# A minibinder for a Mycolicibacterium DUF1492 protein

A tryptophan sits on a helix of the target, a DUF1492 domain-containing protein from Mycolicibacterium, in a site rich in arginines. Every structure and binding outcome here is computed, and none has been measured.

Target sequence: MNAITSRRNSIGRLDTSNDRRSKLAAARTVEKARAGIDIITSAPPARGSTVIAAREQYLQVLRLRVKYPDDSLTQLAERMGVTKNAYWSLLRRALLHANKIRLKDGR

Starting binder, 75 residues: SALERLKRRAERIIRILERGDIGDDEYDEVAEVFSNLIQRIKSASGEDRKELERMKDRMIELDPEFLDYEPDPSQ

Predicted complex (target, then binder):
């Protein structure tokens, strides 16, 4: 008994599709981070020591994303010495900050 | 219960994402909620697990960049 009919006819499309979607999402984030670095570095720094410290942290997180485009969020967080949740939150806040600068500049 | 609180937090976060009205200070909670959904799904069963998975999938649908959050555990 044991004719192996387990032709895994699963194309694995579901798992492959999620992996591909994840890589595409990461690639889009890398491009947003690249643009965000340009926006933040081209704008005059806002005044205030708290704002200056946040700006540097935002640039650090964006530059890591761009420098290691194939890294997972876990690997990026490890490079920065923070948790995965903290890295993700900082990354999204840095991108929001860049977008606020873009909209405020109008030009 | 902790589970019911997580479900309520997730529902609120999903509504915020659907409106696109997420504030700067809410990103920490978004990350925490998504992380807690992933973690709790590992130990949940039955209808609770299905509901948590639906919430996780909804968050991914709203922002596919959540897939970069690395849902597959080497953990």
């Amino acid at each position: 008994m044991n004719a192996i009919t387990s032709r895994r006819n699963s194309i694995g499309r579901l798992d492959t599709s999620n992996d591909r979607r994840s890589k595409l999402a990461a690639a889009r984030t890398v491009e947003k981070a690249r643009a965000g670095i340009d926006i933040i570095t081209s704008a005059p720094p806002a005044r205030g020591s708290t704002v200056i410290a946040a700006r540097e942290q935002y640039l650090q997180v964006l530059r890591l994303r761009v420098k290691y485009p194939d890294d997972s969020l876990t690997q990026l967080a490890e490079r920065m010495g923070v948790t995965k949740n903290a890295y993700w939150s900082l990354l999204r806040r840095a991108l929001l900050h860049a977008n606020k600068i873009r909209l405020k500049d109008g030009r | 219960s902790a589970l019911e609180r997580l479900k309520r937090r997730a529902e609120r976060i999903i509504r915020i994402l659907e409106r696109g009205d997420i504030g700067d200070d809410e990103y920490d909670e978004v990350a925490e909620v998504f992380s807690n959904l992933i973690q709790r799904i590992k130990s949940a069963s039955g209808e609770d697990r299905k509901e948590l998975e639906r919430m996780k999938d909804r968050m991914i649908e709203l922002d596919p960049e959540f897939l970069d959050y690395e849902p597959d555990p080497s953990q």

The binder's helices 2 and 4 meet around that tryptophan, Trp88. Each candidate is made from the baseline, the best design so far, and compared with it.

## F66L, Y69M and P71R

In helix 4, Phe66 packs on the target's Trp88, while Tyr69 contacts Leu73, Lys84, Asn85 and Trp88. Pro71, in the tail, has no steady partner. Following these mutations, predicted binding is enhanced, and this becomes the baseline. Leu66 and Met69 keep the packing, although Tyr69's hydrogen bonds go, and Arg71 grazes the target's Ser22. Flexible aliphatic side chains may fit the indole better.

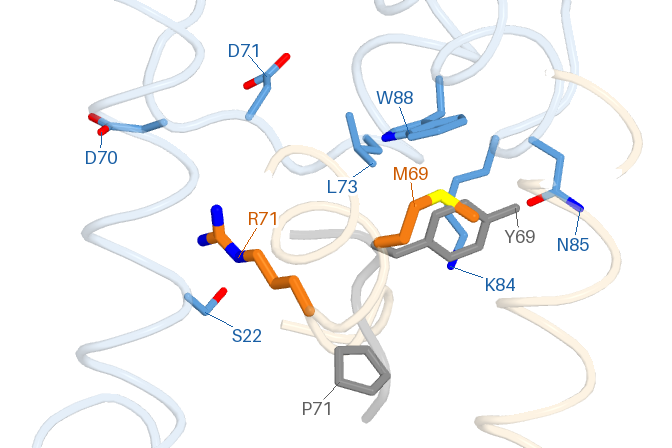
Y69M and P71R near the target's Trp88 and Ser22, with old side chains gray, new ones orange and target residues blue. In every panel, a dashed line is a polar contact in that particular model; the text follows the consensus of the predictions, so the two can differ.

## Y27D and S35L

In helix 2, Tyr27 lies across the target's Trp88, Ser89, Arg92, Arg93 and Leu96, and Ser35 hydrogen-bonds to Asn85. Should this pair be adopted, the target is expected to be held far more weakly. No reliable pose emerges. Aspartate complements the arginines' charge but probably cannot replace the ring's broad surface.

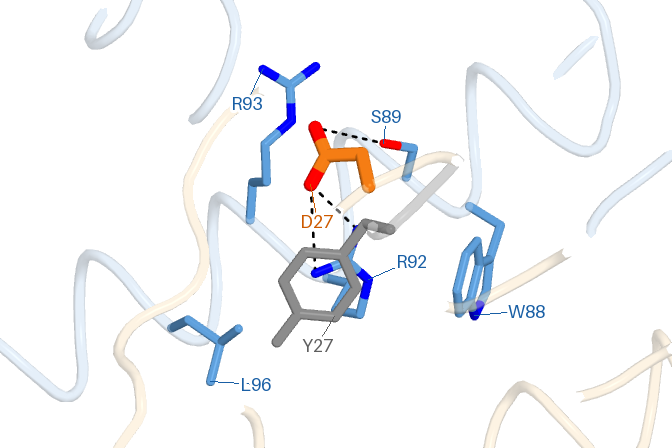
Y27D beside the target's Trp88, Arg92 and Arg93.

## A31M, L66M and L67Q

Ala31 in helix 2 contacts the target's Asn85 and Trp88. In helix 4, Leu66 touches Trp88, and Leu67 touches Arg21 and Ala25. The predicted consequence for complex formation is a loss. Both methionines reach Trp88, but Met31 loses Asn85 and Gln67 shifts to Asn18. The longer side chains may disturb a close fit.

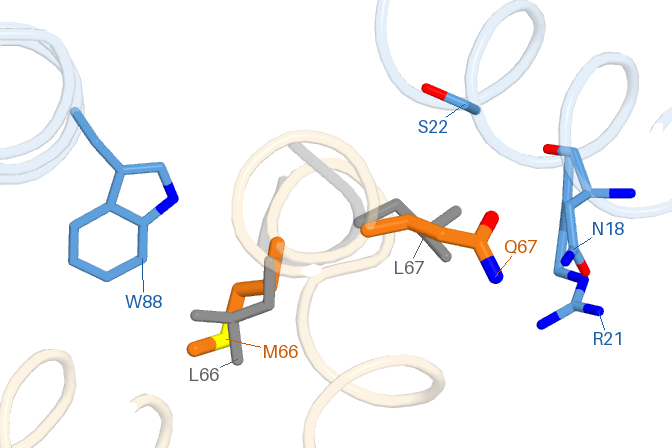
L67Q and L66M with the target's Asn18, Arg21 and Trp88.

## D28E and D63R

Asp28 in helix 2 hydrogen-bonds to the target's Ser89, and loop residue Asp63 pairs with Arg92. In the modelled complex, this variant is predicted to bind less favorably than the baseline. Glu28 only brushes Ser89, and Arg63 finds no lasting partner. Losing both polar links probably explains it.

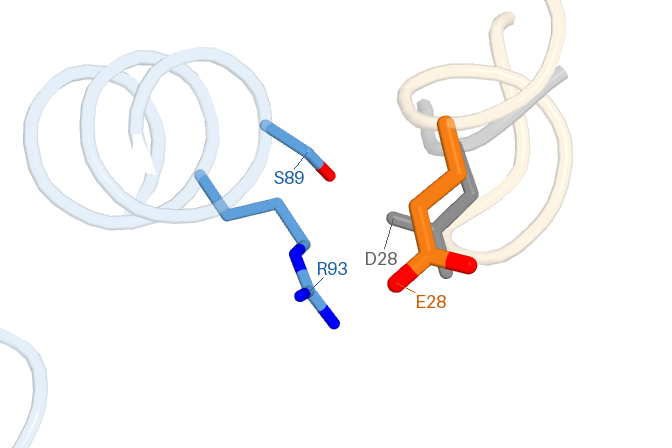
D28E near the target's Ser89 and Arg93.

## A31H and M69D

Ala31 and Met69 both rest on the target's Trp88, from helices 2 and 4 respectively. The pair seems to diminish predicted affinity sharply. The model cannot place the binder with confidence. Histidine may crowd the indole, while aspartate puts charge where there was hydrophobic packing.

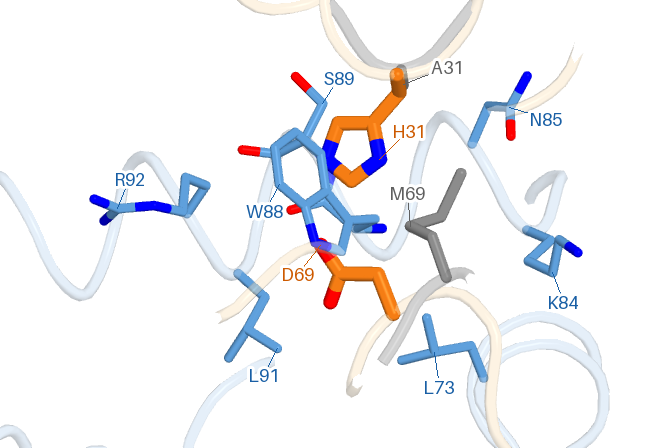
M69D and A31H around the target's Lys84, Asn85 and Trp88.

## A31K, K56R and R71M

Ala31 sits against the target's Asn85 and Trp88, Lys56 in helix 3 has no steady contact, and Arg71 skims Ser22. For this binder, the combination greatly hinders predicted binding. The pose is uncertain, but I suspect Lys31: all three larger residues tried there belong to poorer candidates, though never alone.

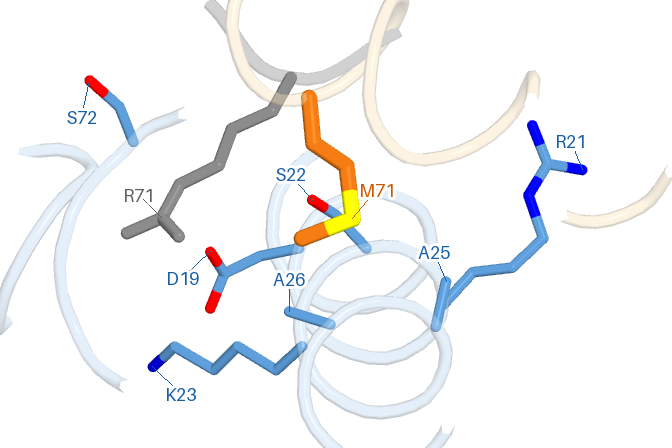
R71M near the target's Arg21, Ser22 and Lys23.

## E32P and P64D

Glu32 in helix 2 lightly touches the target's Asn85, as Pro64 in helix 4 does Arg28. Following these mutations, modelled binding is greatly reduced. No dependable pose remains. The cause may lie in the backbone, since proline disrupts the middle of a helix but often suits its start.

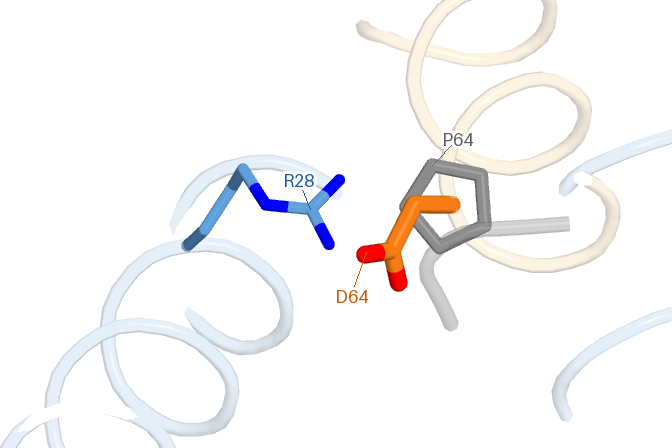
P64D beside the target's Arg28.

## Y27M and E70Q

Tyr27 spans the target helix from Trp88 to Leu96, while Glu70 in helix 4 has no steady partner. With these adopted, the target is expected to be held more weakly. Met27 keeps only Arg92 and Arg93, and Gln70 gains nothing. Again, the ring's breadth appears to matter.

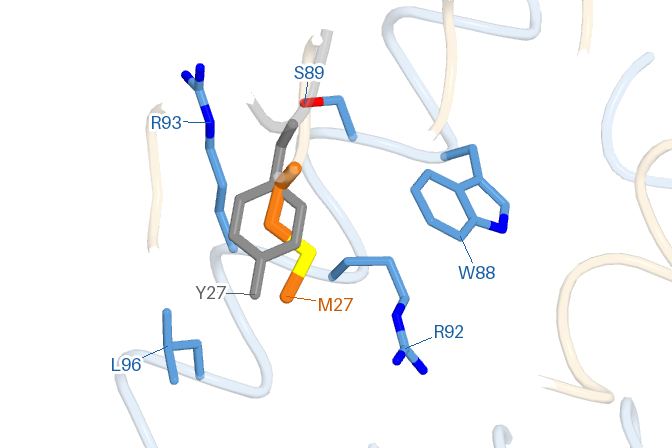
Y27M against the target's Trp88, Arg92, Arg93 and Leu96.

## D68E and P73S

Asp68 in helix 4 packs on the target's Leu73, and the tail's Pro73 grazes Lys84. The computed consequence is a gain in binding, and both mutations are kept. Glu68 retains Leu73, adds Ala26, hydrogen-bonds to Thr29 and forms a salt bridge with Arg65. Its extra methylene plausibly supplies the reach, though Ser73 also gains a hydrogen bond to Lys84.

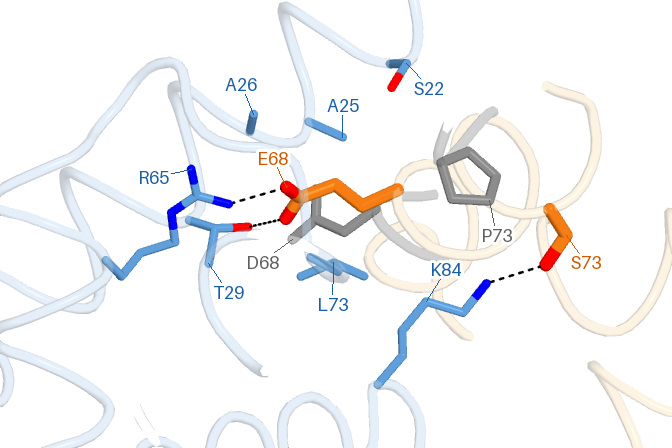
D68E and P73S with the target's Thr29, Arg65 and Lys84.

## A31H, R71E and D72L

Ala31 contacts the target's Asn85 and Trp88. In the tail, Arg71 rests on Ser22, while Asp72 hydrogen-bonds to Thr74 and touches Lys84. This variant is computed to bind far less favorably than the baseline. Without a trustworthy pose, either crowding by His31 or leucine's inability to replace those hydrogen bonds could be responsible.

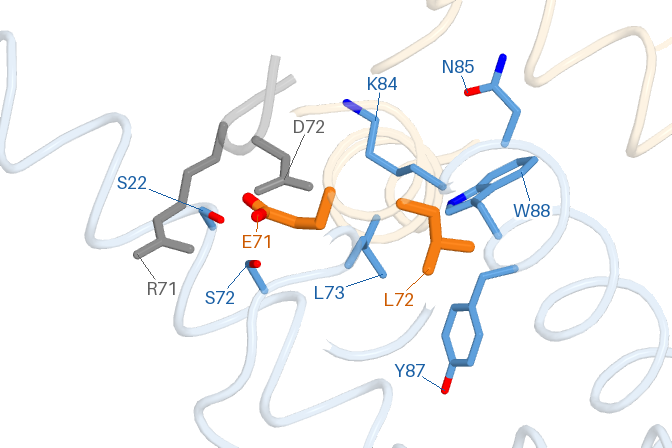
D72L and R71E near the target's Ser22 and Lys84.

## E68D and D72H

Glu68 links the target's Ala26, Thr29, Arg65 and Leu73, and Asp72 holds Thr74 and Lys84. These mutations seem to diminish predicted affinity greatly. Asp68 keeps Arg65 and Leu73 but loses Ala26 and Thr29, and His72 has no steady contact. A salt bridge alone apparently cannot make up for the shorter reach and the detached tail residue.

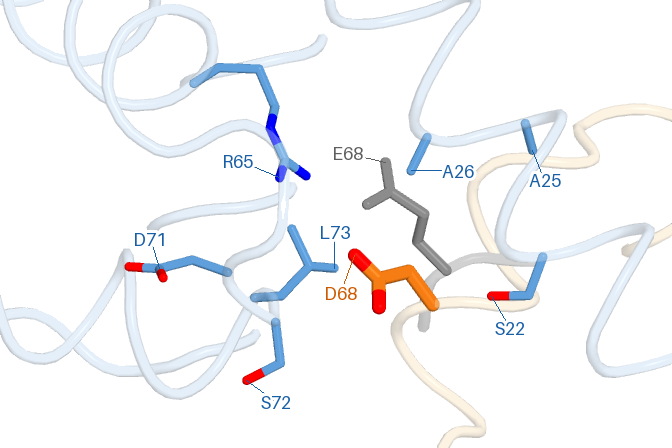
E68D near the target's Ala26, Arg65 and Leu73.

## D24E and D72Y

Asp24 in helix 2 leans on the target's Arg93, and Asp72 hydrogen-bonds to Thr74. For this binder, the pair strongly hinders predicted binding. The placement becomes unreliable. As D24E preserves charge, the bulky Tyr72 is the likelier cause.

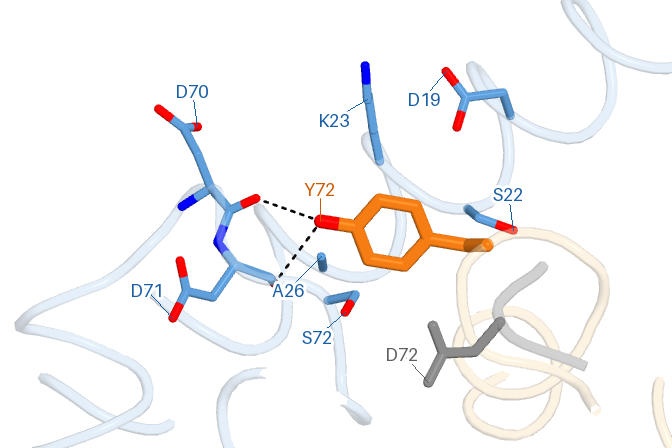
D72Y near the target's Ser22, Asp70 and Asp71.

## E68K and S73D

Glu68 pairs with the target's Arg65, and Ser73 hydrogen-bonds to Lys84. Following these mutations, predicted binding is greatly reduced. No pose is convincing, but Lys68 would replace a salt bridge with likely repulsion.

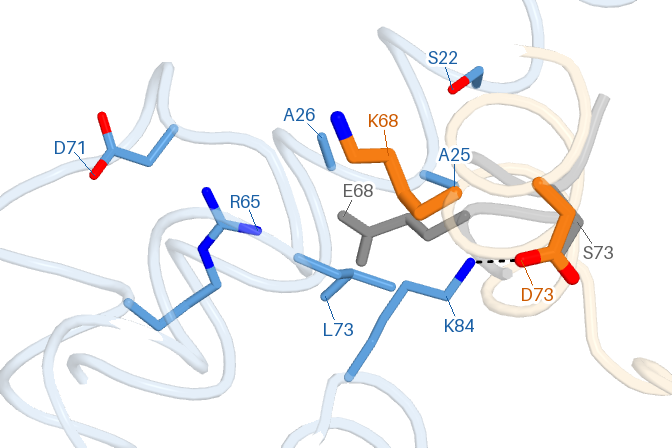
E68K and S73D with the target's Arg65 and Lys84.

## K56R and L67A

Lys56 in helix 3 has no steady contact, and Leu67 packs on the target's Arg21 and Ala25. With these adopted, the target is expected to be held more tightly, so the baseline moves here. Ala67 keeps Arg21 and makes a backbone hydrogen bond to Ser22. The binder's Asp57 and Ile60 now also engage Arg21, although Asp72 and Ser73 lose contacts. Alanine may allow a closer approach, whereas Arg56 merely sets a like charge near Arg21.

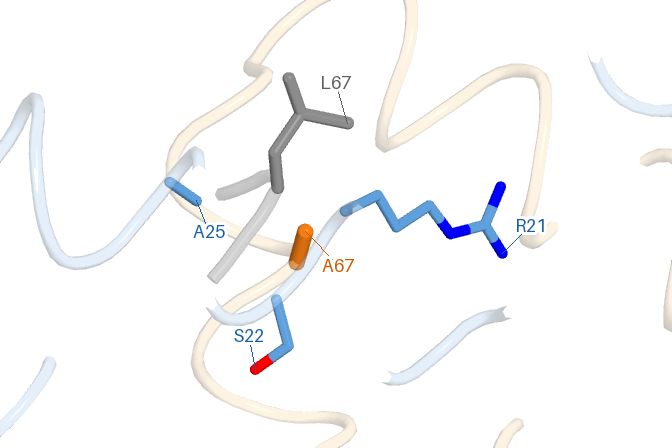
L67A with the target's Arg21, Ser22 and Ala25.

## P64E and A67S

Pro64 brushes the target's Ala25 and Arg28, while Ala67 contacts Arg21 and Ser22. The predicted consequence for complex formation is a large loss. The pose is too uncertain to explain it, though both candidates that replace Pro64 with an acid fare badly.

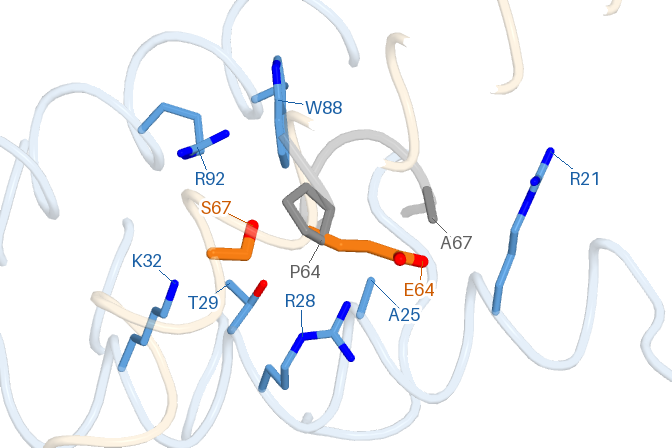
A67S and P64E near the target's Arg21 and Arg28.

## V30I and E65S

Val30 in helix 2 has no steady contact, while Glu65 in helix 4 forms salt bridges with the target's Lys32 and Arg92. In the modelled complex, this variant is predicted to bind more favorably, and it becomes the baseline. Ile30 reaches Trp88, and Ser65 hydrogen-bonds to Trp88 and Arg92. A closer fit around the indole may outweigh the lost salt bridges, including one between Asp24 and the target's Lys100.

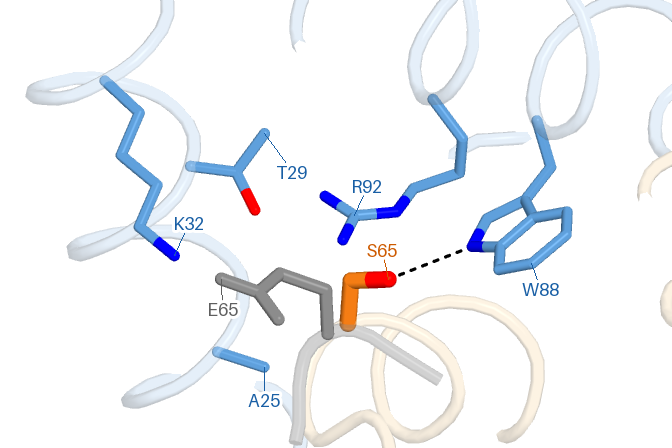
E65S with the target's Lys32, Trp88 and Arg92.

## G23P and D24A

Gly23, in the loop before helix 2, has no steady partner, and Asp24 rests on the target's Arg93. The pair seems to leave predicted affinity about the same and is not kept. Pro23 stays clear of the target and Ala24 still touches Arg93, suggesting that this contact needs no charge.

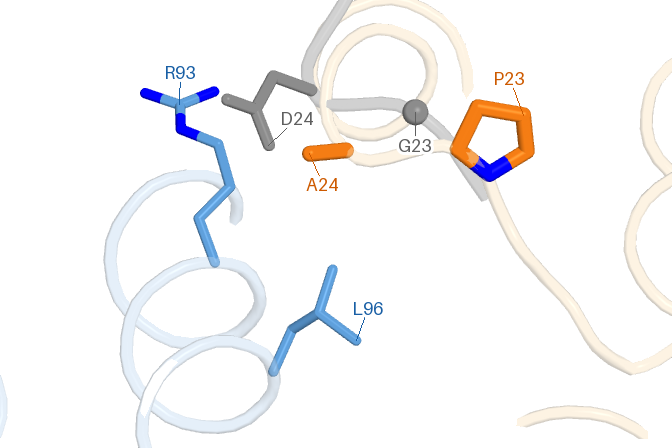
D24A and G23P near the target's Arg93 and Leu96.

## What the target wants

The best design carries V30I, K56R, E65S, F66L, L67A, D68E, Y69M, P71R and P73S. It has a confidently modelled interface and is predicted to bind far better than the start.

Final sequence: SALERLKRRAERIIRILERGDIGDDEYDEIAEVFSNLIQRIKSASGEDRKELERMRDRMIELDPSLAEMERDSSQ

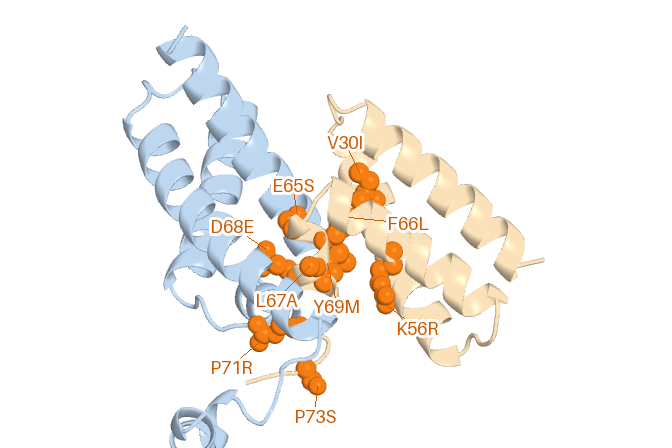
The final complex, with the target pale blue, the binder pale orange and side chains that differ from the start as orange spheres.

Since mutations always came in groups, single-position preferences are inferences. The predictions favor enclosing the target's Trp88 with aliphatic side chains at binder positions 30, 66 and 69, a small alanine at 31, a broad aromatic at 27 and a hydrogen-bonding serine at 65.

Around that core, they favor well-placed acids on the binder: Asp28 for Ser89, Asp57 for Arg21, Asp63 for Arg92, and Glu68 for both Thr29 and Arg65. Alanine at 67 appears to let helix 3 reach Arg21.

They disfavor bulk at 31 or 72, positive charge at 63 or 68, aspartate at 27 or 69, proline within helix 2, and an acid in place of Pro64.